The surface covered by the binder is mostly helical, edged with loops, and mixes aromatic side chains with histidines and glutamates. It belongs to a methyltransferase type 11 domain-containing protein from Gammaproteobacteria, and the binder is a nanobody. All structures here are computed, so every effect on binding is a prediction, not a measurement.

Target sequence: MSHTEQTERWTDTEAQWYADNYGDWPTTRMPLNAVEWHGDETVVDLGCGTGSSLRHLTTLCPSGRLIGIEPTPAMLAIARKQTDEAGLSDRIDYQAGAAEAIPVADRCVDTVLAFSTYHHWQDIDASLTEITRVLKPGGRLLLSEEPEILNMHGFTLAEIETRLNRAGMSIVGTQRLREAPAECDLIVAAWPA

Starting nanobody: QVQLVETGGGLVQPGGSLRLSCAASGFTISTRYIGWARQVPGKGLEWVSYIEFFGFIYYQDSVKGRFTISRDNAKSTVYLQMNSLKPEDTAVYYCATYYLDKELNELKISWGQGTQVTVSS

In silico complex, binder last:
Amino acid sequence: MSHTEQTERWTDTEAQWYADNYGDWPTTRMPLNAVEWHGDETVVDLGCGTGSSLRHLTTLCPSGRLIGIEPTPAMLAIARKQTDEAGLSDRIDYQAGAAEAIPVADRCVDTVLAFSTYHHWQDIDASLTEITRVLKPGGRLLLSEEPEILNMHGFTLAEIETRLNRAGMSIVGTQRLREAPAECDLIVAAWPA
Amino acid sequence: QVQLVETGGGLVQPGGSLRLSCAASGFTISTRYIGWARQVPGKGLEWVSYIEFFGFIYYQDSVKGRFTISRDNAKSTVYLQMNSLKPEDTAVYYCATYYLDKELNELKISWGQGTQVTVSS
């Protein structure tokens, strides 16, 4: 009835449907292809879903340590299964968690990914505090959102950039990425050295 | 192809309730969002409430606590229960869905024809 959105988790069937229809949506890889990689980065993917972004990233970061954080147990199970089927279980670690309490130590992450997940954060300030906590000096955040979805949630890119600045990050760049039918806006933000 | 038909609008006094229904034909599991928008007289179209995929629900701040969205997938129907109605809730209410049209390879919004809700003494 009014037991609505915030406490419910997807059933196994719902998670599998998402995986089949949107798990490899182009927005999982478009931001990764738009930036430079050194190949050995420690990367945390917040709201990693089925793990598609991290599996793609193994080719861009062949020596990197890749960590997926996903709050939904059914989705996390799919991420592990698909990663095992791809032969990548020794490259990607998956952990339950949310952006508001990232289960990773201070100052150990080179890049945080937040793809299509900002609009779901329960506490934006807490999430940004956690992101800046785990980033190494000189680390970065890659944040992406689909424009229509941001608009439906009442967010703008300018508001996101303002919050990132208030959290102590510097905006490196913002760009629109397209791979029909998909599009997203990518913000790259740096944490001070 | 998704087609949407709204029912349940009408005239109601302030503090009253209405339940809107949106019957979908061609409703598919590829829907990304489904819910309700409204056209307030003299203002633009605004989202009121929607369901993202299967679980995440959003409410506009002005309706939180008063409106409840739900869906019955077996009946291909989305509902908007509107309680404690105020004159500022007067609008044409549209059911809408944001989905991937696989034939056209396009993300699209389909709209119903709308149903009038009037809150007036």

Numbering runs sequentially along each chain, not by an antibody scheme. Each round makes substitutions in the best nanobody so far, the incumbent, and is judged against it.

## Round 1: position 58

What does Tyr58→Gln in CDR2 do?

Result: It is predicted to impair binding and is dropped. Tyr58 only grazes the target's Met152 and His153, yet the glutamine variant cannot be placed reliably. Such light contacts do not explain the loss.

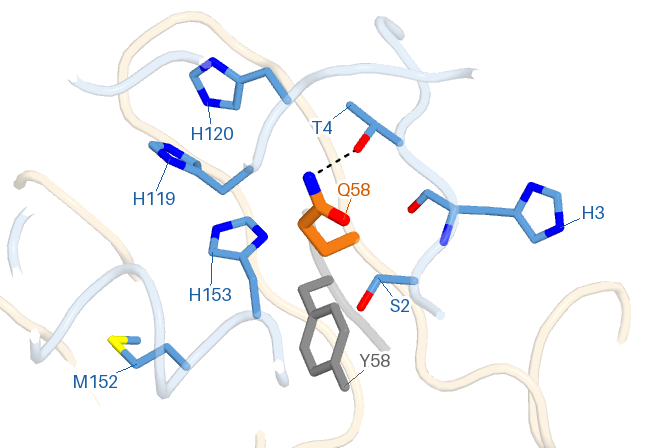
Tyr58→Gln near target Met152 and His153, with the old side chain gray, the new one orange and target residues blue. These views use one predicted model apiece and draw its polar contacts as dashes; a bond that most other predictions lack is treated as absent in the text.

## Round 2: positions 30, 33 and 53

How does Ser30→Arg/Tyr33→Leu/Phe53→Gln, spanning CDR1 and CDR2, fare?

Result: It ranks far lower and is discarded. No dependable pose emerges. Ser30 is peripheral, but the incumbent's Tyr33 lies against target Ile149 and Met152 and hydrogen-bonds to His153, while its Phe53 nestles among target Trp10, Trp17, Tyr18 and Tyr22. Removing both rings is plausibly costly, though the blame cannot be divided.

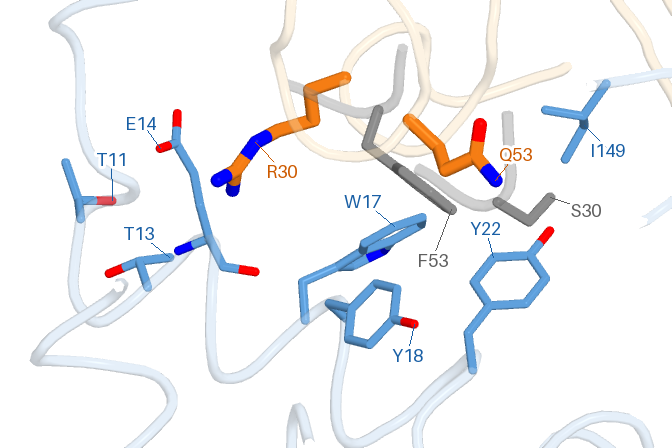
Phe53→Gln and Ser30→Arg, laid onto the earlier design's pose, near target Trp17, Tyr18 and Tyr22.

## Round 3: position 55

What follows from Gly55→His in CDR2?

Result: Computed binding goes up sharply, and this design becomes the incumbent. Glycine, with no side chain, just brushes target Glu5 and Trp10. Histidine rests against target Glu8, Trp10 and Glu14 and hydrogen-bonds to Glu14. Its ring offers both a flat face and a hydrogen-bond donor, which probably suits a tryptophan flanked by acids.

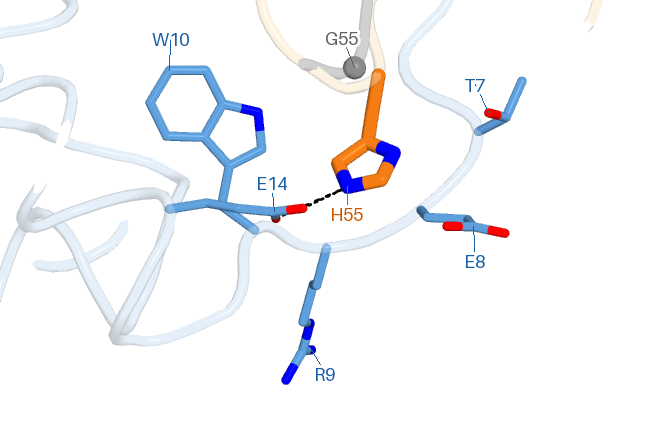
Gly55→His beside target Glu8, Trp10 and Glu14.

## Round 4: position 98

How does Tyr98→Arg in CDR3 compare?

Result: The variant is a poorer predicted binder and is not kept. Like tyrosine, arginine touches target Glu148 and Ile149, and it adds salt bridges to Glu146 and Glu148. But the binder's Arg32 loses its own bridge to target Glu146 and its contact with Tyr22, and binder Tyr33 loses its hydrogen bond to target His153. Binder Thr31 does gain contact with target Trp17. In this setting, the new arginine seems to displace an existing charge pair.

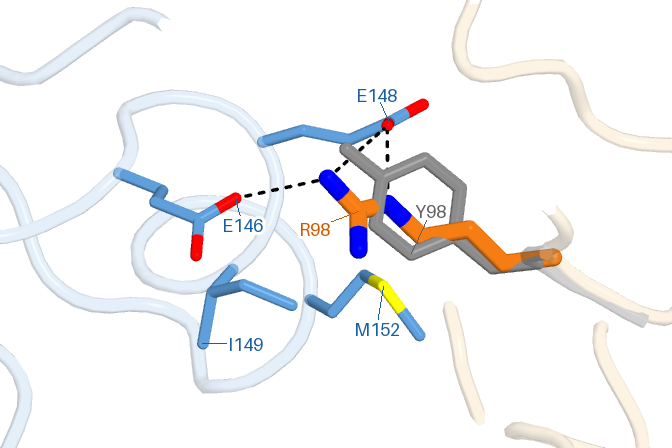
Tyr98→Arg near target Glu146, Glu148 and Ile149.

## Round 5: positions 55, 56, 102 and 107

What about His55→Gly/Phe56→Arg/Lys102→Ala/Leu107→Ile, across CDR2 and CDR3?

Result: The set is predicted to be strongly deleterious, so the incumbent stands. The variant has no well-defined placement. It gives up the histidine gained in round 3 and the Phe56 ring that covers target Trp10 and His120. Leu107, against target Trp25, changes shape, and Lys102 has only a faint contact with target Asn21 to lose. Reverting position 55 may be reason enough, but nothing here isolates it.

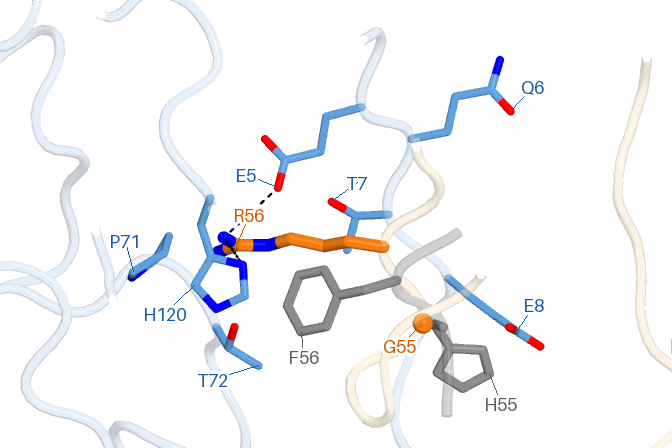
Phe56→Arg and His55→Gly near target Gln6, Thr7, Glu8 and His120.

## Round 6: positions 30, 98 and 102

What happens with Ser30→Asn/Tyr98→Arg/Lys102→Pro, in CDR1 and CDR3?

Result: The trio is predicted to improve binding, and all three are carried forward. Asn30 sits against target Trp17, which serine only skims, and Pro102 makes no lasting contact. Arg98 now bridges to target Glu148 alone, leaving Glu146 paired with the binder's Arg32. Binder Tyr33 turns from target Ile149 and His153 to hydrogen-bond with Glu148, while binder Tyr50 loses its bond to the target's Met152 backbone.

Since Tyr98→Arg alone ranks lower, its companions evidently matter. Giving each arginine its own glutamate may be part of the difference.

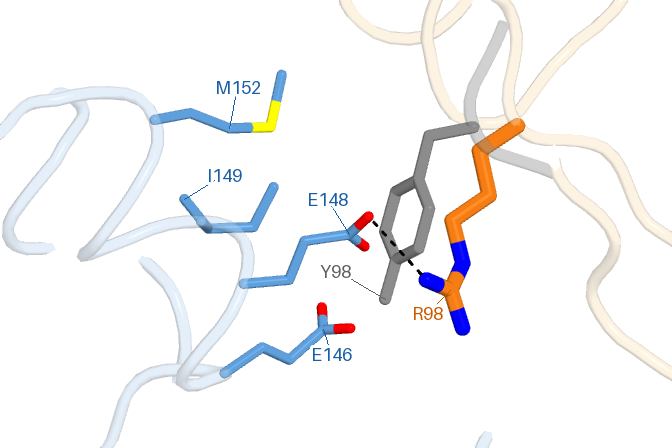
Tyr98→Arg with target Glu146, Glu148, Ile149 and Met152.

## Round 7: position 28

Does Thr28→Ile in CDR1 matter?

Result: It is predicted to be neutral, and Thr28 stays. Neither residue makes steady contact with the target, so the added hydrophobic surface presumably has nothing to bury against.

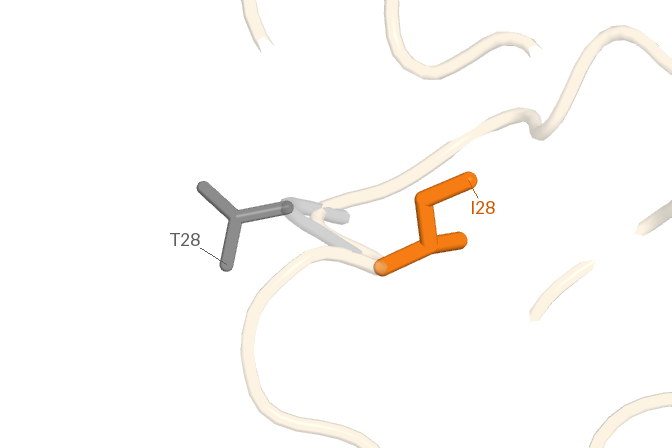
Thr28→Ile, with no target residue near enough to draw.

## Round 8: positions 52, 53 and 58

How does Glu52→Leu/Phe53→Pro/Tyr58→Ser in CDR2 fare?

Result: Computed binding falls steeply, and the set is rejected. The pose becomes uncertain. Leucine cannot reproduce Glu52's hydrogen bonds to target His119 and His120. Proline removes the ring facing target Trp10, Tyr18 and Tyr22 and constrains the backbone, and serine is much smaller than the tyrosine lying against target His153. Any of these could contribute.

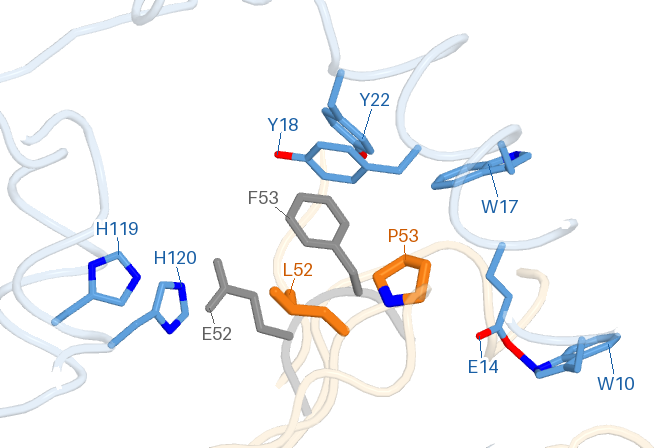
Phe53→Pro and Glu52→Leu near target Trp10, Tyr18, Tyr22, His119 and His120.

## Round 9: positions 32, 53 and 57

What is the effect of Arg32→His/Phe53→His/Ile57→Leu, in CDR1 and CDR2?

Result: This is a much poorer predicted binder and is set aside. The nanobody shifts on the target. His32 keeps neither arginine's salt bridge to target Glu146 nor its contacts with Tyr22 and Ile149. His53 still meets target Tyr18 and Tyr22 but loses Trp10. Leu57 gains contact with target Thr7 and a backbone hydrogen bond to Glu5, apparently too little to compensate. Histidine, shorter than arginine and more polar than phenylalanine, may be a weak stand-in at either site.

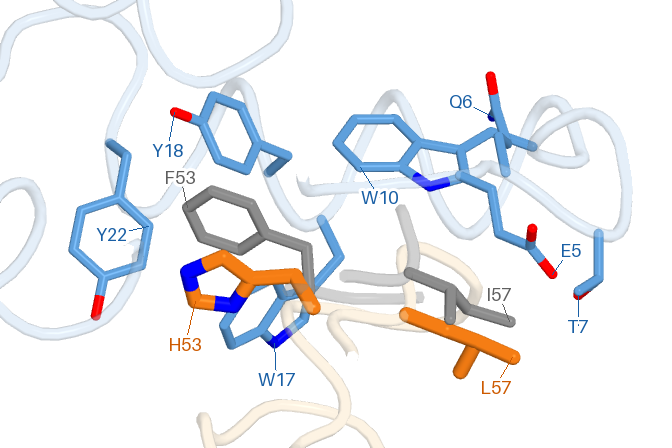
Phe53→His and Ile57→Leu near target Glu5, Thr7, Trp10, Tyr18 and Tyr22.

## Round 10: positions 32, 52, 56 and 58

Where does Arg32→Asn/Glu52→Ser/Phe56→Gln/Tyr58→Phe, also in CDR1 and CDR2, rank?

Result: It ranks far lower and is not adopted. No trustworthy pose is found. Short, neutral residues replace the binder's charged partners for target Glu146, His119 and His120. Glutamine replaces the ring against target Thr7, Trp10 and His120. Position 58 loses only a hydroxyl beside target His153, but its effect cannot be separated from the rest.

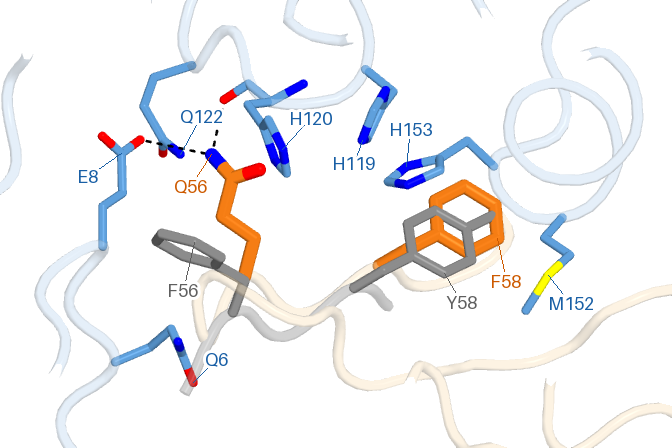
Phe56→Gln and Tyr58→Phe near target Gln6, His119, His120 and His153.

## Round 11: positions 28, 29, 107 and 109

What comes of Thr28→Ile/Ile29→Leu/Leu107→Pro/Ile109→Thr, in CDR1 and CDR3?

Result: Computed binding goes up, making this the incumbent. Ile28, Leu29 and Thr109 have no stable target contacts, although Ile109 lightly touches target Glu148 beforehand. Leu107 meets target Tyr22 and Trp25, whereas Pro107 lies against Trp25 and Pro181, and the binder's Leu100 now reaches target Asn21 and Tyr22. Binder Arg98 fits less closely against target Glu148 but keeps its salt bridge.

Proline stacks well on aromatic rings and may stiffen CDR3. That is a plausible explanation, but Leu107→Pro is not tested alone.

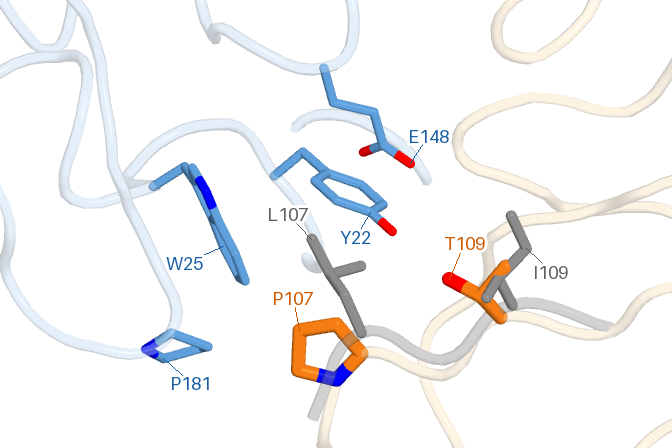
Leu107→Pro and Ile109→Thr near target Tyr22, Trp25, Glu148 and Pro181.

## Round 12: positions 31, 53, 55 and 98

How does Thr31→Asn/Phe53→Pro/His55→Gly/Arg98→Tyr, touching every CDR, compare?

Result: It is predicted to impair binding severely and is abandoned. The variant finds no convincing position. Thr31 only borders target Trp17, but the other changes remove Phe53 from the target's aromatic cluster, His55 from target Trp10 and Glu14, and the salt bridge to target Glu148. The CDR2 losses are likely suspects, given rounds 3, 5 and 8.

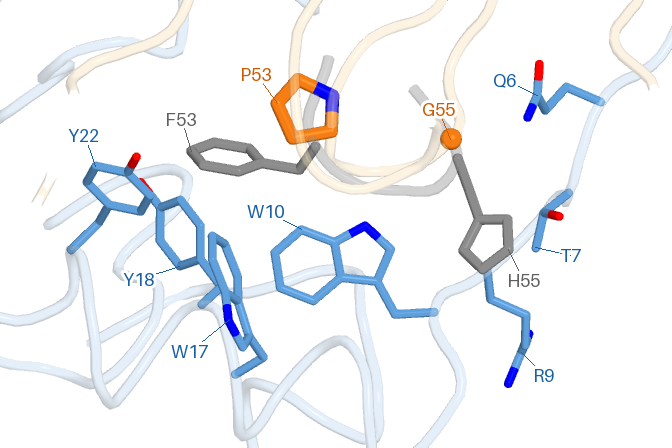
His55→Gly and Phe53→Pro near target Gln6, Arg9, Trp10, Trp17 and Tyr22.

## Round 13: position 55

What does His55→Lys in CDR2 do?

Result: The substitution is predicted to be highly deleterious, and histidine stays. His55 contacts target Gln6, Arg9, Trp10 and Glu14, hydrogen-bonding to the last. Lysine retains Gln6 and Trp10 and forms salt bridges with target Glu8 and Glu14, but loses Arg9. Binder Phe56 leaves target Thr7, and hydrogen bonds from binder Glu52 to target His120 and from binder Ile57 to target Gln6 disappear. Binder Tyr58 picks up target His119 and His120.

Exposed salt bridges often repay little of the cost of shedding water, so the ring's fit probably matters more here than charge.

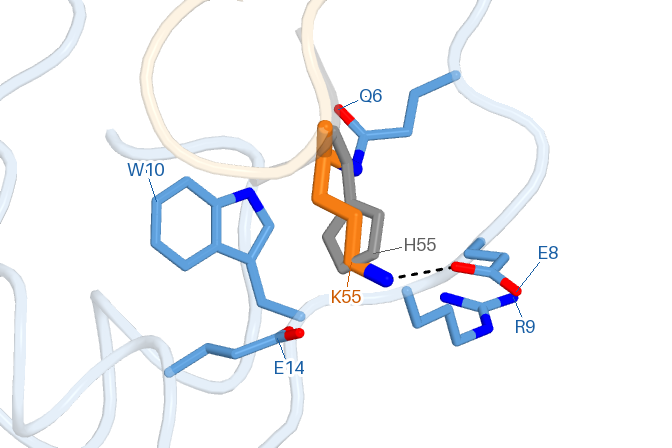
His55→Lys among target Gln6, Glu8, Arg9, Trp10 and Glu14.

## Round 14: position 98

And what about Arg98→Lys in CDR3?

Result: Computed binding is essentially unchanged, so Arg98 remains. Either residue forms the salt bridge to target Glu148, suggesting that either cation serves. Binder Tyr50 and Tyr58 gain contact with target Met1, and Tyr58 with target His119. The same two hydrogen bonds vanish as in round 13, so their loss alone probably does not explain that result.

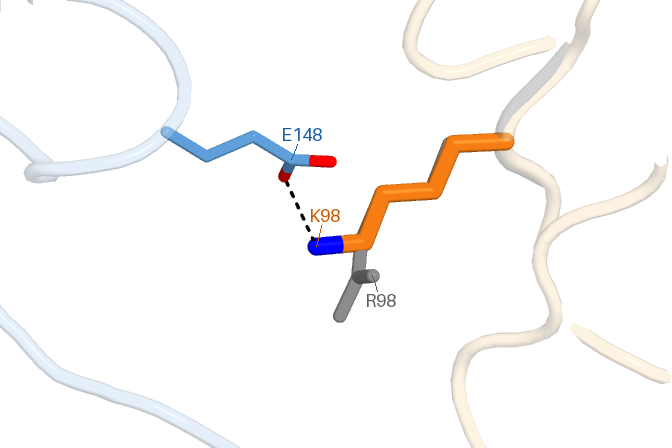
Arg98→Lys beside target Glu148.

## Round 15: position 55

What does His55→Gly do on its own?

Result: It ranks far lower, and the incumbent is retained. Without the ring against target Trp10 and its hydrogen bond to Glu14, the nanobody can no longer be positioned with confidence. This mirrors round 3, and suggests that losing His55 could by itself account for rounds 5 and 12.

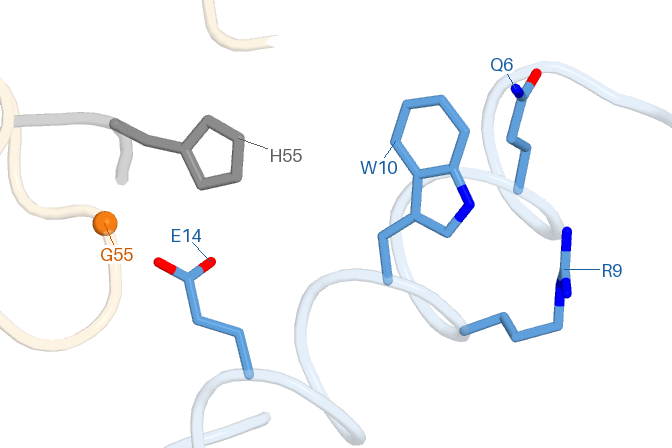
His55→Gly near target Gln6, Arg9, Trp10 and Glu14.

## What the target wants

The best design is that of round 11, a far better predicted binder than the start, with a confidently modelled interface. It carries Thr28→Ile/Ile29→Leu/Ser30→Asn/Gly55→His/Tyr98→Arg/Lys102→Pro/Leu107→Pro/Ile109→Thr.

Final nanobody: QVQLVETGGGLVQPGGSLRLSCAASGFILNTRYIGWARQVPGKGLEWVSYIEFFHFIYYQDSVKGRFTISRDNAKSTVYLQMNSLKPEDTAVYYCATRYLDPELNEPKTSWGQGTQVTVSS

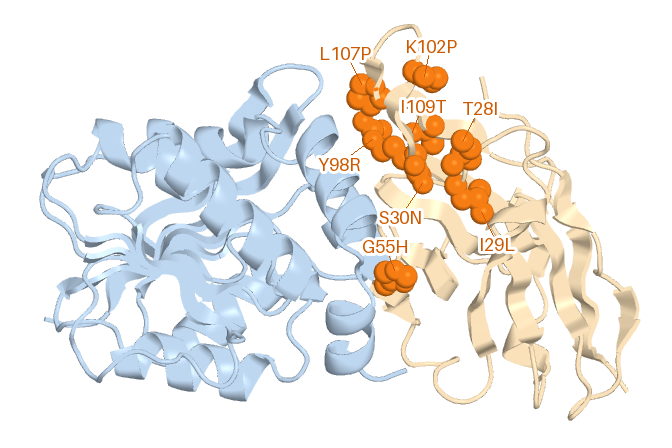
The final complex, with the target pale blue, the binder pale orange and side chains that differ from the start as orange spheres.

The predictions most clearly favor histidine at binder position 55, against target Trp10 and hydrogen-bonded to Glu14. They also favor keeping the rest of CDR2's contacts: Phe53 among the target's aromatic rings, Phe56 over target Trp10 and His120, Glu52 bonded to target His119 and His120, and Tyr58 by target His153. For Glu52, Phe53 and Phe56, the evidence comes only from combined substitutions. Binder Phe54, against target Trp17, and Trp47 and Tyr50, against target Met152, are never varied.

On the acidic patch, the favored arrangement pairs binder Arg32 with target Glu146, and arginine or lysine at 98 with target Glu148, supported by binder Tyr33. Around target Trp25, it uses the binder's nonpolar Leu100 and Pro107. Position 28 appears tolerant.

The predictions argue against glycine or lysine at 55, against stripping rings from CDR2, and against adding salt bridges at the expense of contacts already in place.